# An antibody Fv against a bacterial cyclophilin TM1367-like domain

The binder covers a patch of short strands and their neighboring loops on a bacterial cyclophilin TM1367-like domain-containing protein. Aromatic and other nonpolar side chains lie there among lysines and acidic residues. All structures and mutation effects here come from a prediction model, and none has been measured.

Target: MSVREIQIKIKNIIVDAQLNETKTAEAIWQKLPIKSTVKTWGEEIYFSIPVKEELENPVEVVKLGDLGYWPPGEAFCIFFGKTPVSTNSEIKPASAVTIVGKIKGPLDLFKNIFDGEEIIIDKK

Starting design: VH: QVQLVQSGAEVKKPGASVKVSCKASGYTFTKHYLHWVRQAPGQGLEWMGWINPNSGETNYAQKFQGRVTMTRDTSISTAYMELSRLRSDDTAVYYCARFNFNPPLSSGYYLDYWGQGTLVTVSS VL: DIQMTQSPSSLSASVGDRVTITCRASQSIRRAVNWYQQKPGKAPKLLIYAASSLQSGVPSRFSGSGSGTDFTLTISSLQPEDFATYYCQQLYVSPPTFGQGTKVEIK

In silico complex, binder last:
């Protein structure tokens, strides 16, 4: 069983992450490298990717460092804190996502990322 | 066109409850959170909470926890805010407001449409 | 919770004046500030979102700027219909919070 290690590169930040074994994560892996332009939503960044998948084991609550796939935007999501719809105890995406992996590094690095910055995701 | 129409003004005695309605039209009711915001006479805007009309999930400001209940009826596209154990300092205009977040069309998120407001007067 | 502090709380100005209102967040909210206009007896109306983006139908004399913690709403040439109270708001994270408001009055 191979480990799908990836690197996320944005601005002067390089962060390790790992994709899981979901069908959606496999589809993402097969499209790497991916280059896109970020958007921000509270303490989440997201960006369009060339992957069209329906929800797989959907969740409406995520954990710090989760990587998600959000079908309405065909978007890869990085959750590093509260969003505009989070509660006091739960981090919530705008709507249900597929969890596709997890960040393997410090999350505070994402707090200085602004809309419009270029992001690259590639195999490690 | 998006419209939020609220129920009429109410006069209440201390200790009573009030339930304000907010009927939505011109959009898909379940695709937008609704926020409730109040404004005491001569004062600023005070956030009370939001409801996700799709799930019925709510998040309340700490100040109102235990006294406010937000509900909705999706069959008539209507949200409700009930405030109990009223006191004179609950005298305010109560607004509902639609939360807008619509990627990939726009990355902005804001309260774009507001109801006309409902005056609740609490007097002995 | 993120506090939003507006300055000034009120100001007097004449038609044609340039008006500047500031808003400071208690922590960085990047560009996640919205500005609303409220006239007496009316609901707030969205003017600006994402610090500087003008809502459809809002006159170009309104502009917004800033990032991080310090934000500004500017009215380049005040018109009679601009006498109102203005609020900044963060929606960066829940719970959303408003500034206390700035009342713009006719001199």
């Amino acid at each position: 069983m191979s480990v799908r290690e990836i690197q996320i590169k944005i601005k002067n930040i390089i962060v390790d992450a790992q994709l899981n074994e979901t069908k959606t994560a496999e589809a993402i892996w097969q499209k790497l490298p991916i280059k896109s332009t970020v958007k921000t939503w509270g303490e989440e960044i997201y960006f369009s990717i060339p992957v069209k998948e329906e929800l797989e084991n959907p969740v409406e609550v995520v954990k710090l460092g989760d990587l998600g796939y959000w079908p309405p935007g065909e978007a890869f999501c990085i959750f590093f804190g509260k969003t505009p719809v989070s509660t006091n105890s739960e981090i919530k995406p705008a709507s249900a996502v597929t969890i596709v992996g997890k960040i393997k590094g410090p999350l505070d690095l994402f707090k200085n990322i602004f809309d419009g910055e270029e992001i690259i995701i590639d195999k490690k | 066109q998006v419209q939020l129409v609220q129920s009429g003004a109410e006069v209440k005695k201390p200790g009573a409850s009030v339930k304000v309605s907010c009927k939505a039209s011109g959009y898909t009711f379940t695709k937008h959170y609704l926020h409730w915001v109040r404004q005491a006479p001569g004062q600023g805007l005070e956030w009370m909470g939001w409801i996700n009309p799709n799930s019925g999930e709510t998040n309340y400001a700490q100040k109102f926890q235990g006294r406010v209940t937000m509900t909705r009826d999706t069959s008539i596209s209507t949200a409700y805010m009930e405030l109990s154990r009223l006191r004179s300092d609950d005298t305010a205009v109560y607004y509902c407001a639609r939360f807008n977040f619509n990627p990939p069309l726009s990355s902005g998120y804001y309260l774009d449409y507001w109801g006309q407001g409902t005056l609740v007067t609490v007097s002995s | 919770d993120i506090q939003m502090t507006q300055s000034p709380s009120s100001l007097s100005a004449s038609v044609g004046d340039r008006v500047t209102i500031t808003c400071r967040a208690s922590q960085s909210i990047r560009r996640a500030v919205n500005w609303y206009q409220q006239k007496p007896g009316k609901a707030p109306k969205l003017l600006i979102y994402a610090a500087s983006s003008l809502q459809s139908g809002v006159p170009s004399r309104f502009s917004g700027s800033g990032s991080g913690t310090d934000f500004t709403l500017t009215i380049s040439s005040l018109q009679p219909e601009d006498f109102a109270t203005y609020y900044c708001q963060q929606l960066y994270v829940s719970p959303p919070t408003f500034g206390q408001g700035t009342k713009v009055e006719i001199k």

H: and L: mark the binder's heavy and light chains, and residues without a prefix belong to the target. Numbering is sequential along each chain. Every variant is made from, and compared with, the best design so far, called the working design.

## The loops around G42 and V85

L:R31 rests against F114, and L:Y92, in CDR-L3, against G42 and E43. Does L:R31K + L:Y92M raise predicted binding?

It doesn't; predicted binding is flat, and the starting design stays. Lysine still reaches F114, while methionine keeps G42 but loses E43. Neither original side chain seems uniquely suited to its place.

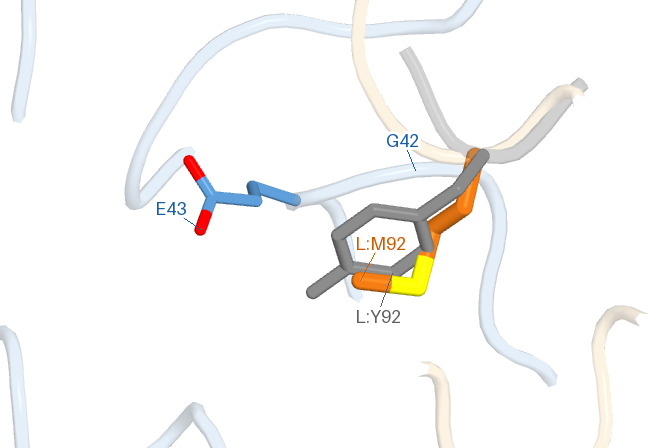
L:Y92M beside G42 and E43, with the old side chain in gray, the new one in orange and target residues in blue. Dashes in these pictures mark polar contacts in a single prediction; the description keeps to bonds found in a majority of the models.

H:Y33, in CDR-H1, packs against V85, and L:Y92 still lies on G42 and E43. If the binder carried H:Y33F + L:Y92A, would its modelled binding get stronger?

Yes, the model expects so, and this becomes the working design. Phenylalanine keeps the V85 contact, while alanine only grazes G42 and P84. Shedding a hydroxyl near valine or bulk near G42 could help, but this pair cannot separate the two.

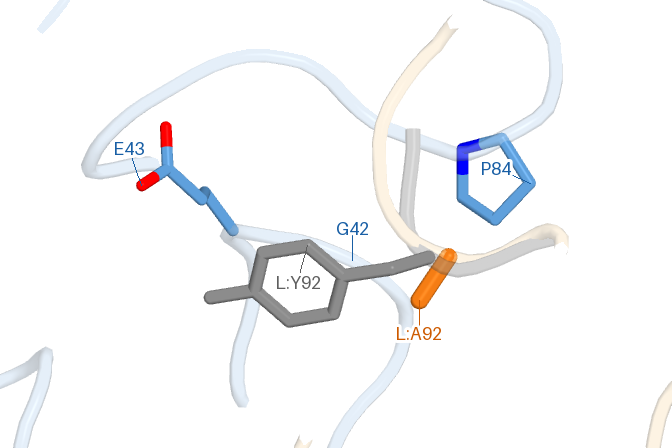
L:Y92A with G42, E43 and P84.

H:F33 sits on V85. H:E57, in CDR-H2, touches T87 and forms a salt bridge with K92, close to the like charge of E90. Is the binder improved by H:F33Y + H:E57S?

It appears not; the prediction hardly changes, so neither mutation is kept. Tyrosine covers V85 as before, and serine scarcely reaches K92. Losing the salt bridge may be offset by escaping repulsion from E90.

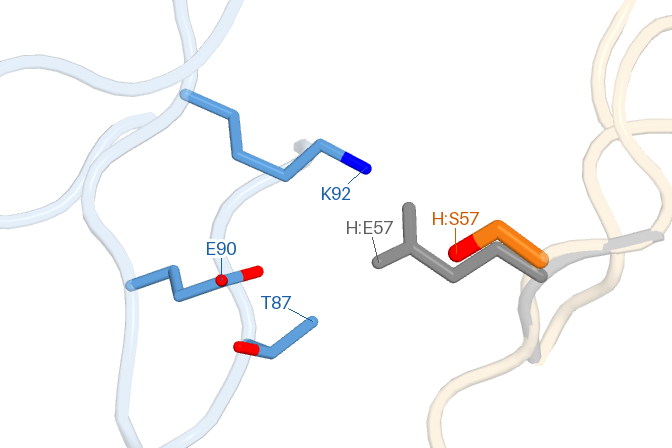
H:E57S with T87, E90 and K92.

H:F99, in CDR-H3, now lightly touches P84 and V85, and L:A92 brushes G42 and P84. Is H:F99I + L:A92R predicted to be the better binder?

No, it is predicted to be far worse, with no reliable placement on the target, and is dropped. Arginine may bring an unwelcome charge, or branched isoleucine may fit poorly where a flat ring lay. Either could be responsible.

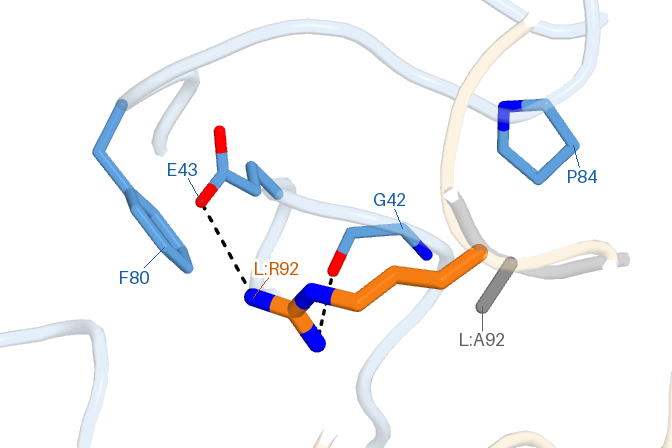
L:A92R with G42, E43, F80 and P84.

## Around K39, F114 and D115

In CDR-H3, H:P104 grazes P72, while H:S107 lies against K39 and hydrogen-bonds to D115. By the model's estimate, does H:P104N + H:S107N strengthen, weaken or preserve binding?

It weakens it greatly, by this estimate, and the working design stands. The model cannot settle on a complex. Asparagine may be too large to reproduce serine's hydrogen bond, though losing proline's rigidity could also matter.

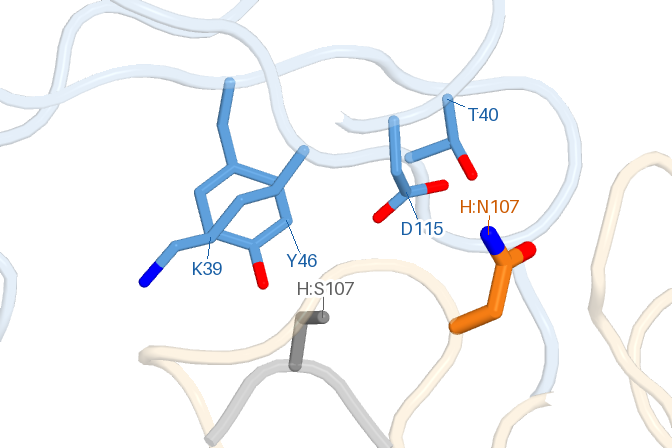
H:S107N, overlaid on the working design's pose, with K39, T40, Y46 and D115.

H:S107 contacts K39 and D115. L:R30, in CDR-L1, lies along T40 and F114 and hydrogen-bonds to the backbone of G42, K111 and I113. Would H:S107Y + L:R30G be preferred over the working design?

No, the working design is predicted to bind far better, and the variant's position is uncertain. Glycine cannot supply arginine's hydrogen bonds, and tyrosine may crowd serine's site, so both mutations are plausible causes.

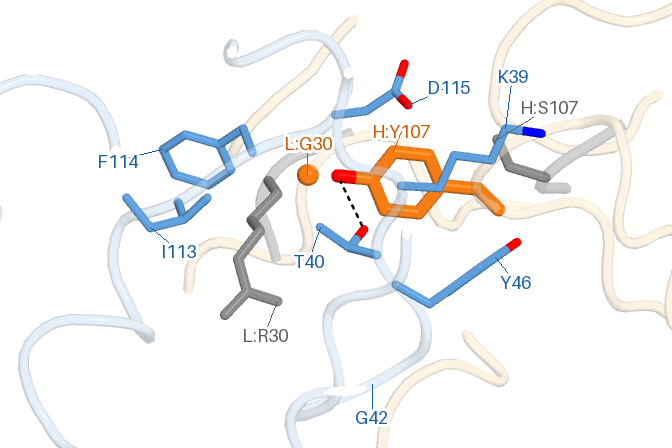
L:R30G and H:S107Y with K39, T40, G42, Y46, I113, F114 and D115.

L:R31 touches only F114. Does L:R31L raise predicted binding?

It does, and the mutation joins the working design. Leucine keeps F114 and also meets D115. Since lysine brought no gain in the earlier pair, a compact, uncharged side chain may suit this aromatic neighborhood better than a long, positive one.

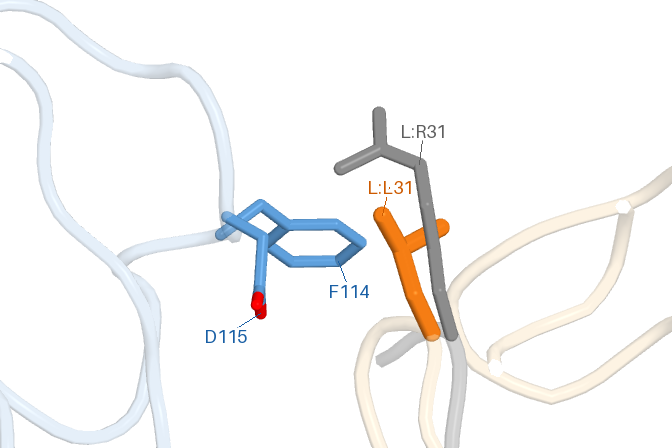
L:R31L with F114 and D115.

## CDR-H3 and CDR-H2 across the patch

H:T58 has no consistent target contact, and H:P104 skims W70 and P72. With H:T58N + H:P104D, would modelled binding get stronger?

No, it is expected to weaken sharply, and the pair is discarded. No dependable binding arrangement emerges, and the sparse original contacts do not explain why.

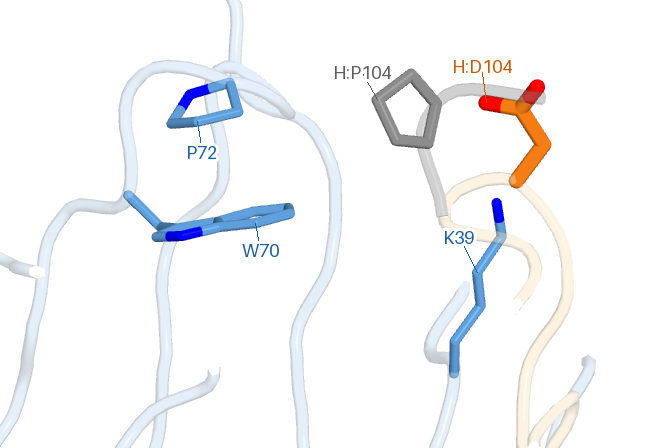
H:P104D, overlaid on the working design's pose, with K39, W70 and P72.

H:N100 also lacks a lasting target contact, and H:P104 still skims W70 and P72. Is the binder improved by H:N100L + H:P104D?

It appears so in the prediction, and both mutations are carried forward. Leucine makes no regular target contact, and aspartate only brushes K39, but their neighbors shift. The H:P103 backbone gains a hydrogen bond to Y46, H:S106 meets D115, and H:S107 trades its K39 contact for a hydrogen bond to T40. L:R30 loses its bond to K111.

The loop probably seats itself differently. Because H:P104D appears in both a loss and a gain, its effect seems to depend on its partner, or the partners themselves drive the results.

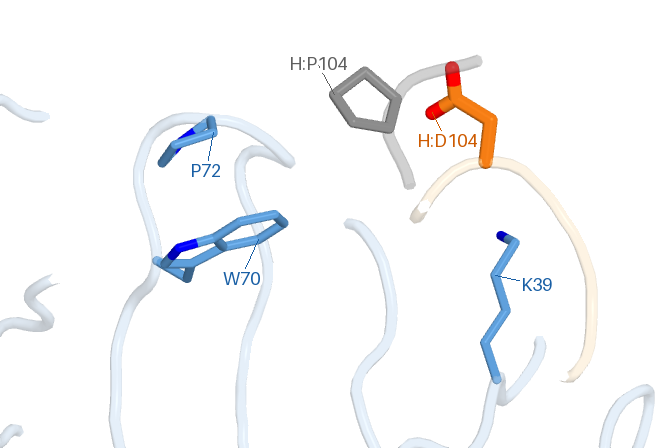
H:P104D with K39, W70 and P72.

H:E57 retains its salt bridge with K92. H:Y109 packs against W41 and P84 and hydrogen-bonds to the G42 backbone. Is H:E57S + H:Y109H predicted to be the better binder?

No, it is predicted to be much worse, without a trustworthy complex, and is set aside. H:E57S was tolerated in an earlier pair, so suspicion falls on histidine, which is shorter than tyrosine and may not reach G42.

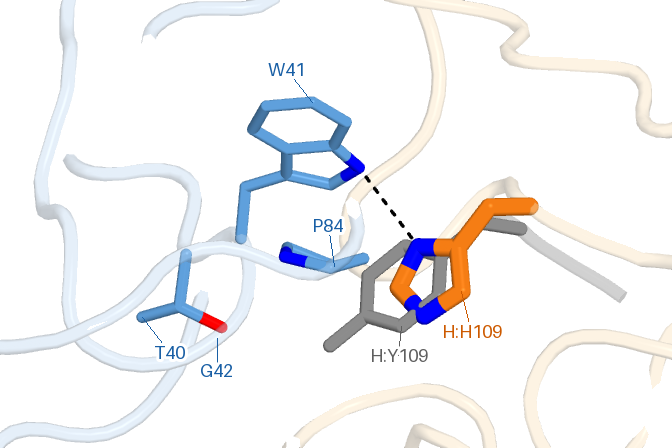
H:Y109H with T40, W41, G42 and P84.

H:Y109 still spans W41, G42 and P84. Is H:Y109L alone estimated to strengthen, weaken or preserve binding?

It weakens it severely, by this estimate, so tyrosine stays. The model finds no convincing placement. This single mutation suggests that nonpolar bulk is insufficient: the site seems to need tyrosine's ring, its hydroxyl or both.

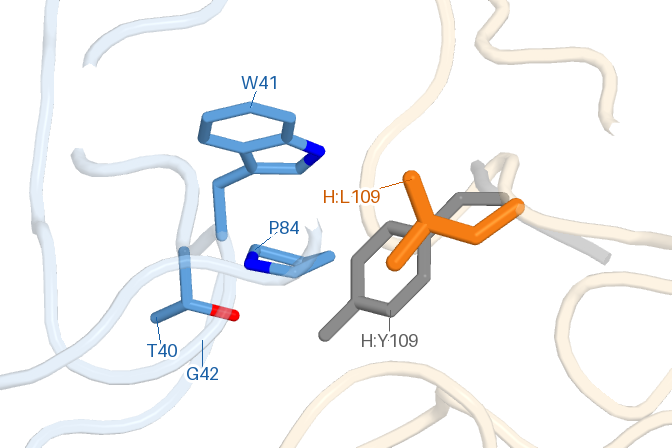
H:Y109L with T40, W41, G42 and P84.

H:D104 makes only glancing contact with K39. Would H:D104N be preferred over the working design?

No; neither is predicted to bind better, and aspartate remains. Asparagine grazes K39 just as aspartate does, so the negative charge probably contributes little. This also points toward H:S107N as the problem in the earlier asparagine pair, although the surrounding loop has since changed.

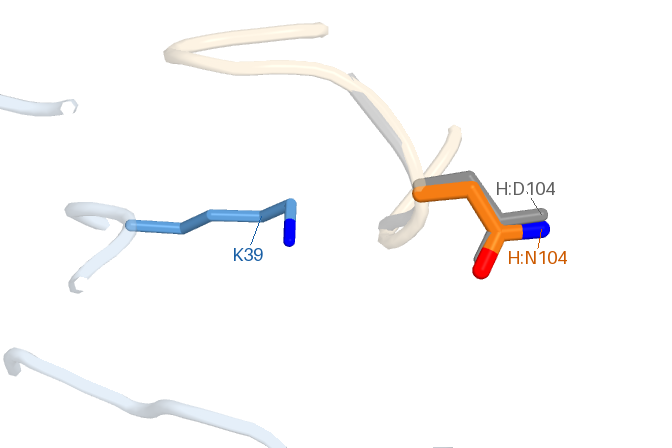
H:D104N with K39.

H:L105 lightly touches K39 and Y46. H:S107 hydrogen-bonds to T40 and D115, also engaging D115 through its backbone. Does H:L105I + H:S107R raise predicted binding?

It doesn't; it lowers it steeply, leaving the pose unresolved, and is not kept. Arginine could pair with D115 in principle, but probably lacks room. Every larger residue tried at H:107 accompanies a large loss, though always alongside another mutation.

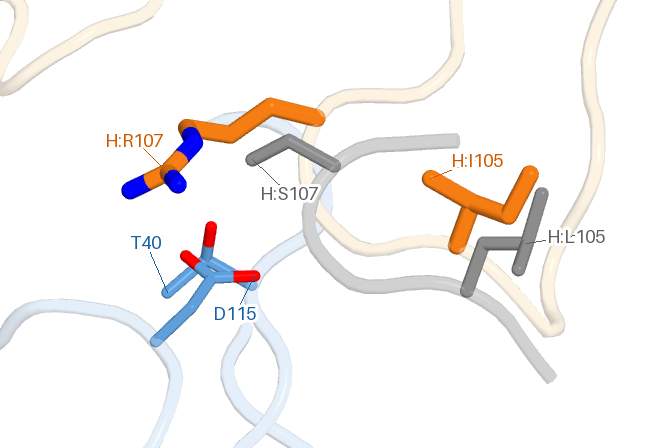
H:S107R and H:L105I with T40 and D115.

H:L105 still brushes K39 and Y46, and L:L31 now rests on D115. If the binder carried H:L105M + L:L31P, would modelled binding get stronger?

No, it is expected to become far weaker, with no assured fit, so both leucines stay. Proline may distort CDR-L1 next to L:R30. Alternatively, H:L105 may help shape CDR-H3, since both variants that replace it fare badly.

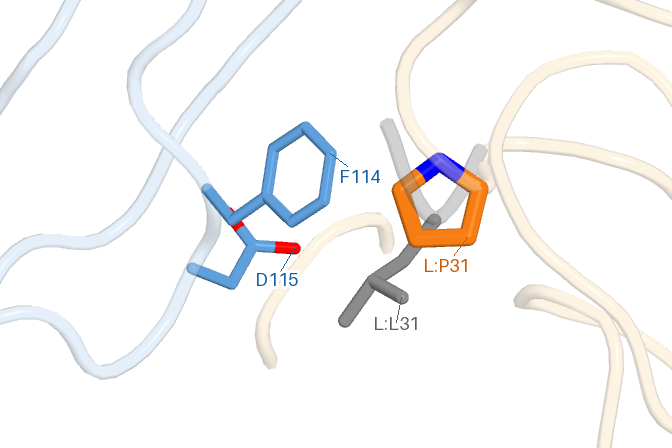
L:L31P with F114 and D115.

H:N59 hydrogen-bonds to the N88 backbone, and H:S106 lies against D115. Is the binder improved by H:N59H + H:S106A?

It appears not; the prediction is about level, and the working design is retained. Histidine exchanges the hydrogen bond for contact with T87, while alanine still meets D115. The hydroxyl at H:106 seems dispensable.

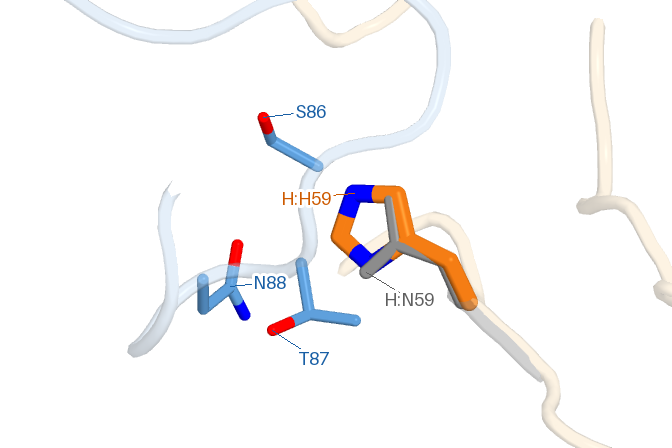
H:N59H with S86, T87 and N88.

## What this target wants

The best design carries H:Y33F + H:N100L + H:P104D + L:R31L + L:Y92A. It is predicted to bind far better than the starting design, with a confidently modelled interface.

Final design: VH: QVQLVQSGAEVKKPGASVKVSCKASGYTFTKHFLHWVRQAPGQGLEWMGWINPNSGETNYAQKFQGRVTMTRDTSISTAYMELSRLRSDDTAVYYCARFLFNPDLSSGYYLDYWGQGTLVTVSS VL: DIQMTQSPSSLSASVGDRVTITCRASQSIRLAVNWYQQKPGKAPKLLIYAASSLQSGVPSRFSGSGSGTDFTLTISSLQPEDFATYYCQQLAVSPPTFGQGTKVEIK

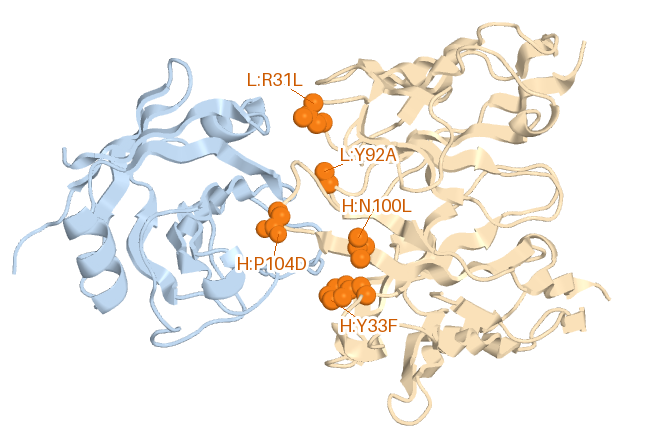
The final complex, with the target in pale blue, the binder in pale orange and side chains that differ from the start as orange spheres.

The predictions favor aromatic cover for the target's nonpolar surface. H:Y109 has the clearest support, packing against W41 and P84 while bonding to the G42 backbone. H:F99 and H:F101 also meet W41, H:F33 and H:W50 cover V85, and H:P103 lies on Y46 and W70, though none of these is tested alone.

Near T40 and D115, the predictions favor a small hydrogen-bonding serine at H:107, in a loop carrying H:L100 and either aspartate or asparagine at H:104. On the light chain, they favor leucine at L:31 and keeping L:R30, which packs against F114 and bonds to the G42 backbone. Alanine suffices at L:92, while H:57, H:59 and H:106 appear more forgiving.

The model argues most directly against replacing H:Y109. On the weaker evidence of paired mutations, it also advises against enlarging H:S107, replacing H:F99, H:L105 or L:R30, and introducing H:T58N, proline at L:31 or arginine at L:92.